Interviewer: We start with a 63-residue minibinder against a YdhG-like domain-containing protein from Bacteroidota.

The target sequence: MDGLALFNSYLNKQQDSFKPCLIALRNLVLSIAPYAEETFSYQVHCFKHHYMLVGIGVTKDFCSLYTMSPKLVKSMKDELKGCKVSGTTIHFSPADALPEPLITKIILERIRQNELLAATRKK

The starting design: DEEDAYDEALDILFERRLRRQRARDGNPSLDEILDEFFEFLEKIFDEHEDGDEEEVIAALMKQ

Folding the sequences together gives this model.
Amino acid sequence: MDGLALFNSYLNKQQDSFKPCLIALRNLVLSIAPYAEETFSYQVHCFKHHYMLVGIGVTKDFCSLYTMSPKLVKSMKDELKGCKVSGTTIHFSPADALPEPLITKIILERIRQNELLAATRKK
Amino acid sequence: DEEDAYDEALDILFERRLRRQRARDGNPSLDEILDEFFEFLEKIFDEHEDGDEEEVIAALMKQ
């Protein structure tokens, strides 16, 4: 199933108020990682580059970015002070504009981590 | 296929951890389940930084 069809299946199950935020999140991830494979994994919409990269979904009445990296969240602690963070998950209000520079930095770091890991395991 | 085996192992592990968390904590939020799962994965990947994928899959499946 292509990535758009998979995303629309997930999107159609969400309340209308969350759809613009989810669409914006997906578009931002794909603008940075257009090569990423989209999957439905861990009960959310995920992106894969070598390994799972990030996920997006609706939880606790937020649009959520699942960073999947405790190290990333720890290293970006000061930059994330203005965000609602639960463990490795960052929550965004569907009513607010996404902080695109911050999300871009997160995705780039996740790409770096996955590419490094893949390089060390291909022997 | 090597990628399929890795993805399948992760799916199996996620479902096992989901069941254990529900048995222990009742009905944890999806966020809590995912946080514990990815923290666990990071520990395994760190412990097997130099290992091949078969070694990493074996370590994951021991949990």
């Amino acid at each position: 199933m292509d990535g758009l069809a998979l995303f629309n299946s997930y999107l159609n199950k969400q309340q209308d108020s969350f759809k613009p935020c989810l669409i914006a999140l997906r578009n931002l991830v794909l603008s940075i990682a257009p090569y990423a494979e989209e999957t439905f994994s861990y009960q959310v919409h995920c992106f894969k580059h070598h390994y799972m990269l990030v996920g997006i979904g609706v939880t606790k009445d937020f649009c959520s970015l699942y960073t999947m990296s405790p190290k990333l969240v720890k290293s970006m602690k000061d930059e994330l002070k203005g965000c609602k963070v639960s463990g490795t998950t960052i929550h965004f209000s569907p009513a607010d504009a996404l902080p695109e520079p911050l999300i871009t930095k997160i995705i780039l770091e996740r790409i770096r981590q996955n590419e490094l890991l893949a390089a060390t395991r291909k022997k | 296929d090597e990628e399929d085996a890795y993805d399948e192992a992760l799916d199996i592990l996620f479902e096992r951890r989901l069941r254990r968390q529900r048995a222990r904590d009742g009905n944890p939020s999806l966020d809590e389940i995912l946080d514990e799962f990815f923290e666990f994965l990071e520990k395994i990947f760190d412990e097997h930084e130099d290992g091949d994928e078969e070694e990493v899959i074996a370590a994951l499946m021991k949990q």

How does it sit?

Designer: All structures and outcomes here are computed by a predictive model rather than measured. The binder's second helix supplies most contacts: Leu34, Phe37 and Phe38 gather around target Tyr42, while Glu42 and Asp46 meet target Lys71. The first helix reaches target Tyr42, Lys48 and Tyr51, and the third touches target Arg121.

Interviewer: What does S29T do?

Designer: Binder Ser29, in a loop, grazes target Lys60. Predicted affinity holds steady, so serine stays. Threonine finds no lasting contact.

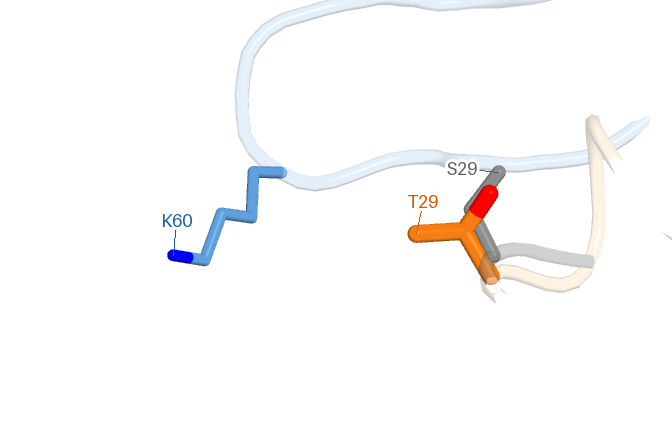
S29T is shown with the old side chain gray, the new one orange and target Lys60 blue. Here and below, any dashes link polar atoms that lie close in one sampled model; the text follows the consensus of the predictions, so the two can differ.

Interviewer: And D35T with V56I?

Designer: In helix two, Asp35 touches target Gly87 and hydrogen-bonds to target Thr88 and Thr89; in helix three, Val56 meets target Arg121. Predicted affinity hardly moves, and neither is kept. The packing and the bond to target Thr88's backbone survive, suggesting that the lost side-chain bonds matter little.

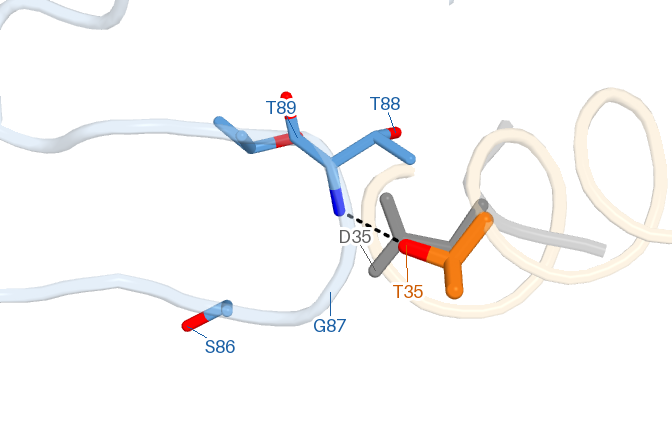
D35T is shown beside target Gly87, Thr88 and Thr89.

Interviewer: What about F45W?

Designer: Phe45, in helix two, rests against target Leu117. Predicted affinity rises, making this the best design so far. Tryptophan also reaches target Tyr51 and Arg121, and the nearby binder backbone gains hydrogen bonds to that arginine. This end probably settles more snugly.

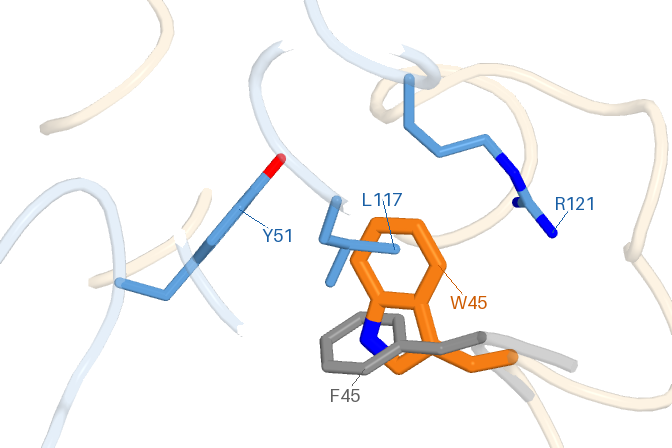
F45W is shown with target Tyr51, Leu117 and Arg121.

Interviewer: How do L10K and E53D fare?

Designer: Leu10, in helix one, brushes target Tyr42; Glu53, in helix three, contacts target Tyr51, Lys122 and Arg121's backbone. Predicted affinity falls sharply. Asp53 keeps a bond to target Tyr51 but trades the other contacts for a salt bridge with target Arg121. Lys10 brings charge near target Tyr42 and Met52, which may be costly, though either substitution could be responsible.

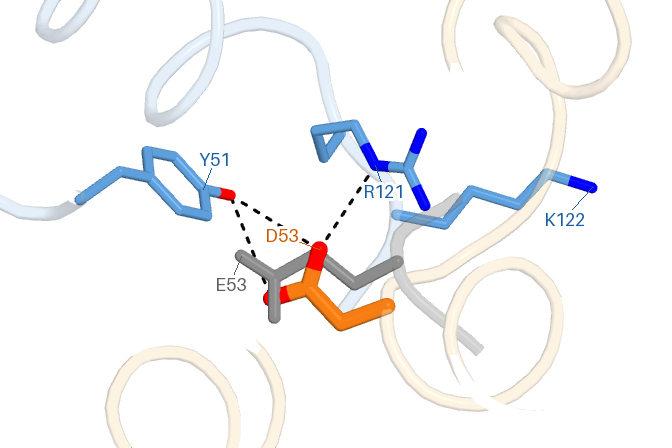
E53D is shown among target Tyr51, Arg121 and Lys122.

Interviewer: And D7Q?

Designer: Asp7, in helix one, forms a salt bridge with target Lys48. Predicted affinity rises, and glutamine joins Trp45 in the best design so far. It hydrogen-bonds to target Tyr42 and lies against target Met52, so a longer, neutral side chain seems to suit this partly nonpolar patch.

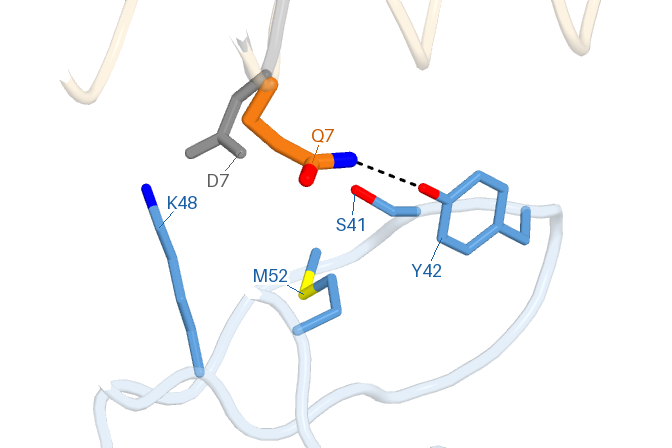
D7Q is shown with target Tyr42, Lys48 and Met52.

Interviewer: What does S29T do on this background?

Designer: Ser29 still only skims target Lys60. This time predicted affinity falls. Threonine again lacks a stable contact, but binder Asp31 now loses its recently gained packing against target Ser86, which may explain the difference.

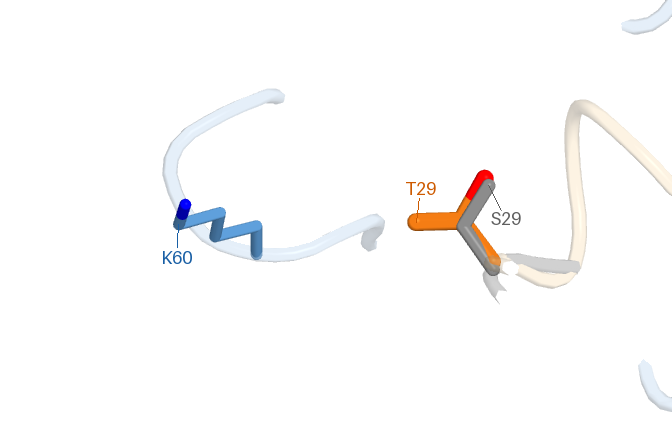
S29T is shown near target Lys60.

Interviewer: What about D31H with E53V?

Designer: Asp31, in helix two, hydrogen-bonds to target His91, and Glu53 to target Tyr51. The pair brings a fall in predicted affinity. His31 touches target Thr59 and Thr89, and Val53 meets target Arg121, but both original bonds vanish. Either loss could matter.

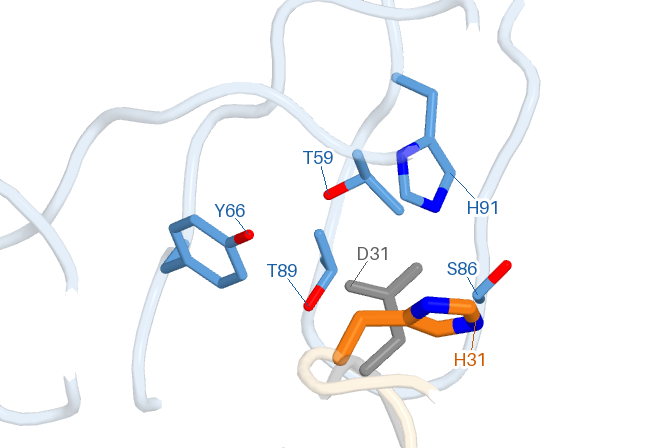
D31H is shown with target Thr59, Ser86, Thr89 and His91.

Interviewer: And L30A?

Designer: Leu30, early in helix two, leans on target Gln43. Predicted affinity falls steeply. Alanine scarcely reaches target Tyr42 and Gln43, and binder Asp31 loses its bond to target His91. Bulk here probably helps seat the helix.

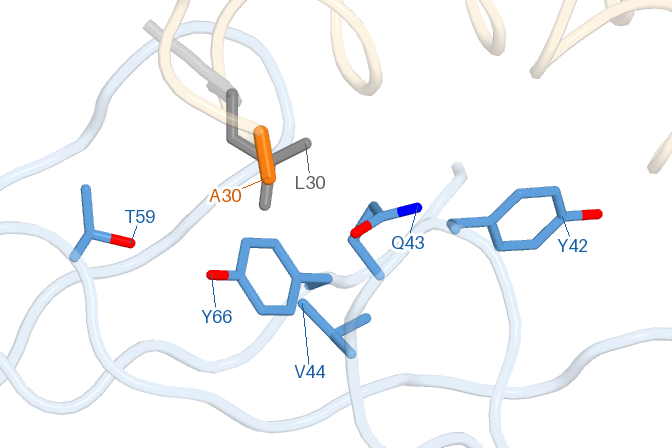
L30A is shown beside target Tyr42, Gln43 and Tyr66.

Interviewer: What happens with S29D?

Designer: Ser29 has just its glancing contact with target Lys60. Predicted affinity stays about level, so serine remains. Aspartate forms a salt bridge with that lysine, perhaps offset by the cost of shedding water.

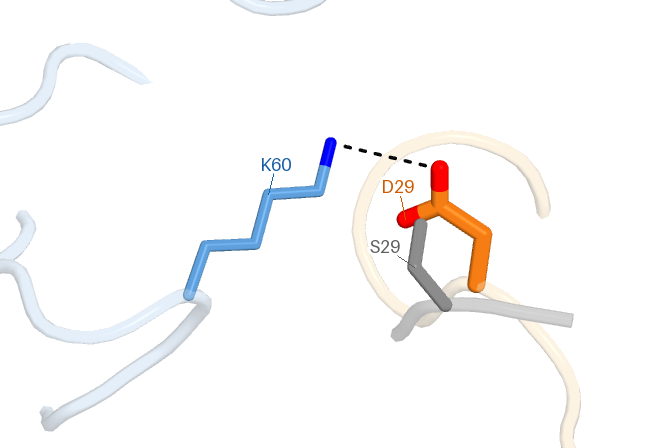
S29D is shown next to target Lys60.

Interviewer: And Q7G with E15Q?

Designer: In helix one, Gln7 contacts target Tyr42 and Met52, and Glu15 hydrogen-bonds to target Gln43. There is a large fall in predicted affinity. Neither replacement holds a contact, and glycine may also loosen the helix, but their effects cannot be separated.

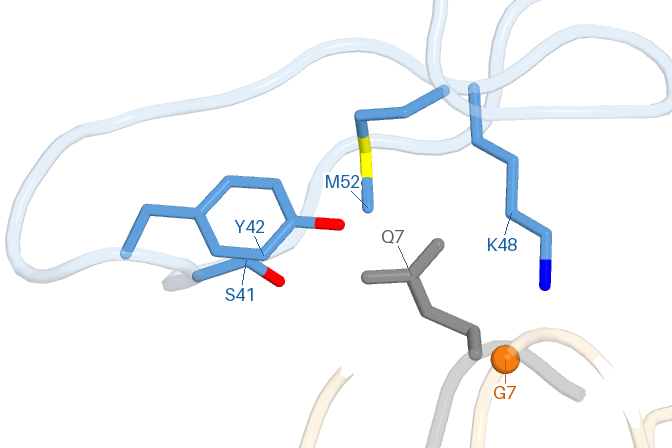
Q7G is shown with target Tyr42 and Met52.

Interviewer: How about D4N with Y6M?

Designer: Loop residue Asp4 brushes target Lys48, while Tyr6, in helix one, lies against target Tyr51. Predicted affinity falls for this candidate. Asparagine hydrogen-bonds to the lysine and methionine still meets the tyrosine, so these contacts offer no clear explanation.

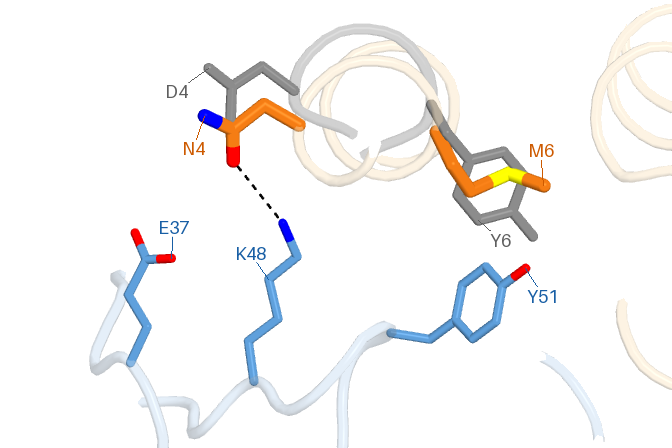
D4N and Y6M are shown with target Glu37, Lys48 and Tyr51.

Interviewer: And L30Y with D35S?

Designer: Leu30 touches target Gln43; Asp35 meets target Gly87 and Thr88's backbone. Predicted affinity is essentially unchanged, and neither carries forward. Tyrosine bonds to target Tyr42's backbone and rests on target Val44 and Tyr66, while serine loses the bond to target Thr88. Both may be tolerated, or a gain may cancel a loss.

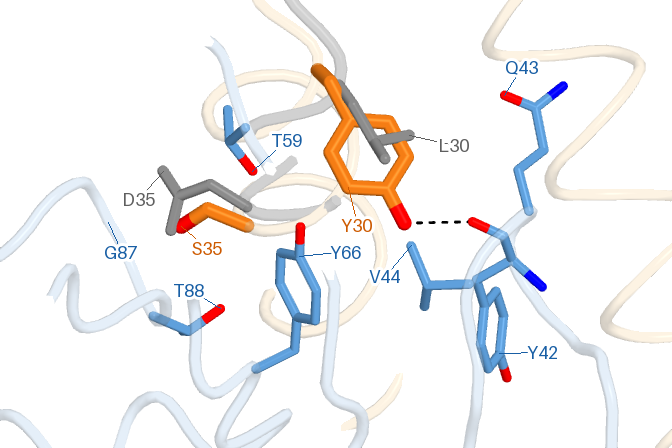
L30Y and D35S are shown with target Tyr42, Val44, Tyr66, Gly87 and Thr88.

Interviewer: What do E15T and L18S do?

Designer: Glu15 and Leu18 both contact target Gln43 from helix one. Predicted affinity falls a long way. Neither shorter side chain keeps hold of the target, which probably leaves this stretch unsupported.

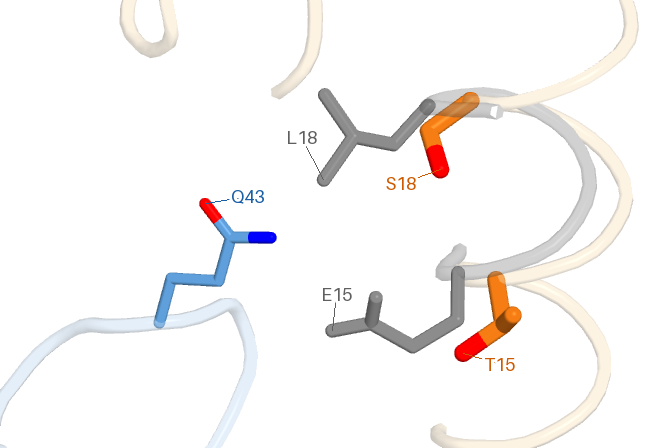
E15T and L18S are shown near target Gln43.

Interviewer: And E42A?

Designer: Binder Glu42, in helix two, lies across target Pro70 and Lys71 and hydrogen-bonds to that lysine's backbone. Predicted affinity falls heavily. Alanine retains only the proline contact, suggesting that glutamate's reach and carboxylate anchor the binder on this target helix.

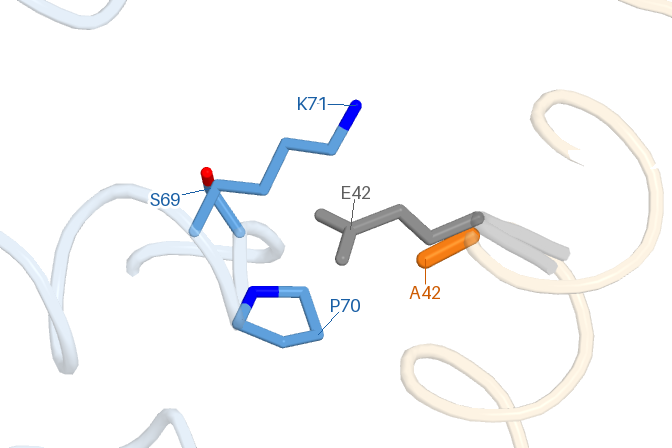
E42A is shown with target Ser69, Pro70 and Lys71.

Interviewer: What about F37L with W45L?

Designer: In helix two, Phe37 touches target Tyr42, and Trp45 meets target Leu117 and Arg121. Predicted affinity rises, and both substitutions enter the best design so far. The leucines keep the packing against target Tyr42 and Leu117, and Leu45's backbone bonds to target Arg121. Binder Phe14 now meets target Gln43, as Glu15 and Leu18 let go. The helices may seat better, though neither substitution alone earns the credit.

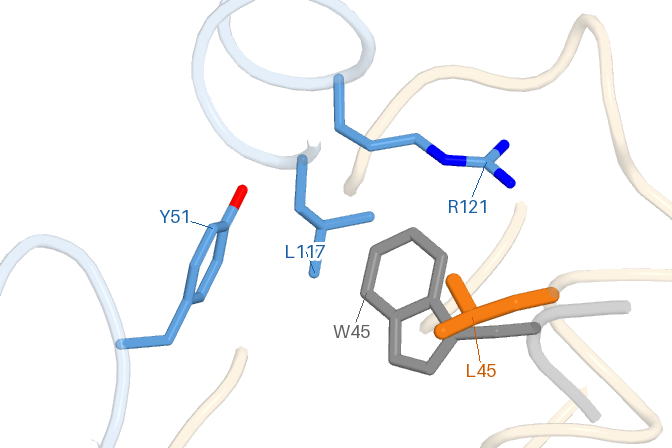
W45L is shown with target Tyr51, Leu117 and Arg121.

Interviewer: And D11E?

Designer: Asp11, in helix one, grazes target Tyr42. Predicted affinity is much the same, so aspartate stays. Glutamate hydrogen-bonds to target Ser41, apparently adding little.

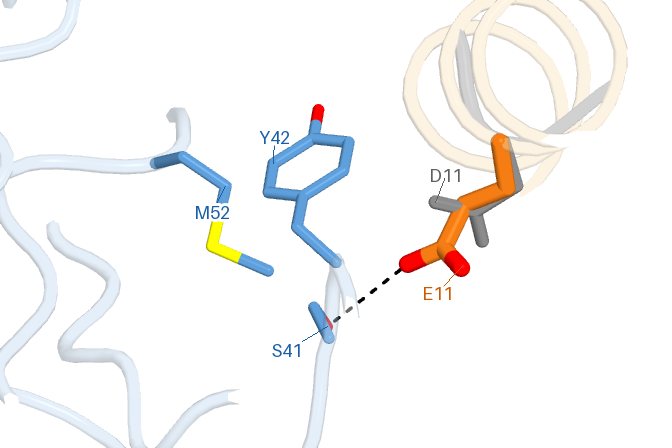
D11E is shown beside target Ser41, Tyr42 and Met52.

Interviewer: Which design is best overall?

Designer: The candidate carrying D7Q, F37L and, relative to the start, F45L. Its predicted affinity is far higher than the starting design's, and its interface is modelled with confidence.

Its sequence: DEEDAYQEALDILFERRLRRQRARDGNPSLDEILDELFEFLEKILDEHEDGDEEEVIAALMKQ

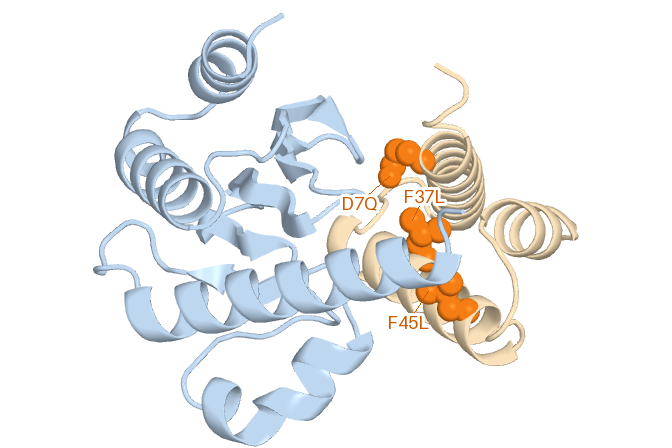
The final complex shows the target in pale blue and the binder in pale orange, with side chains that differ from the start as orange spheres.

Interviewer: What does this target want from a binder?

Designer: The predictions favor hydrophobic side chains at binder positions 14, 34, 37 and 38 around target Tyr42, with glutamine at 7 hydrogen-bonding to it. They favor bulk at binder position 30, glutamate at 42 against target Pro70 and Lys71, and a hydrophobic residue at 45 against target Leu117. Neither 37 nor 45 needs to be aromatic. Less certainly, since the evidence comes from paired substitutions, they favor keeping binder Tyr6, Asp31 and Glu53.

They disfavor alanine at binder position 30 or 42, and substitutions that strip helix one of contacts without replacing them. Extra polar contacts from positions 29 and 11 bring no clear predicted gain.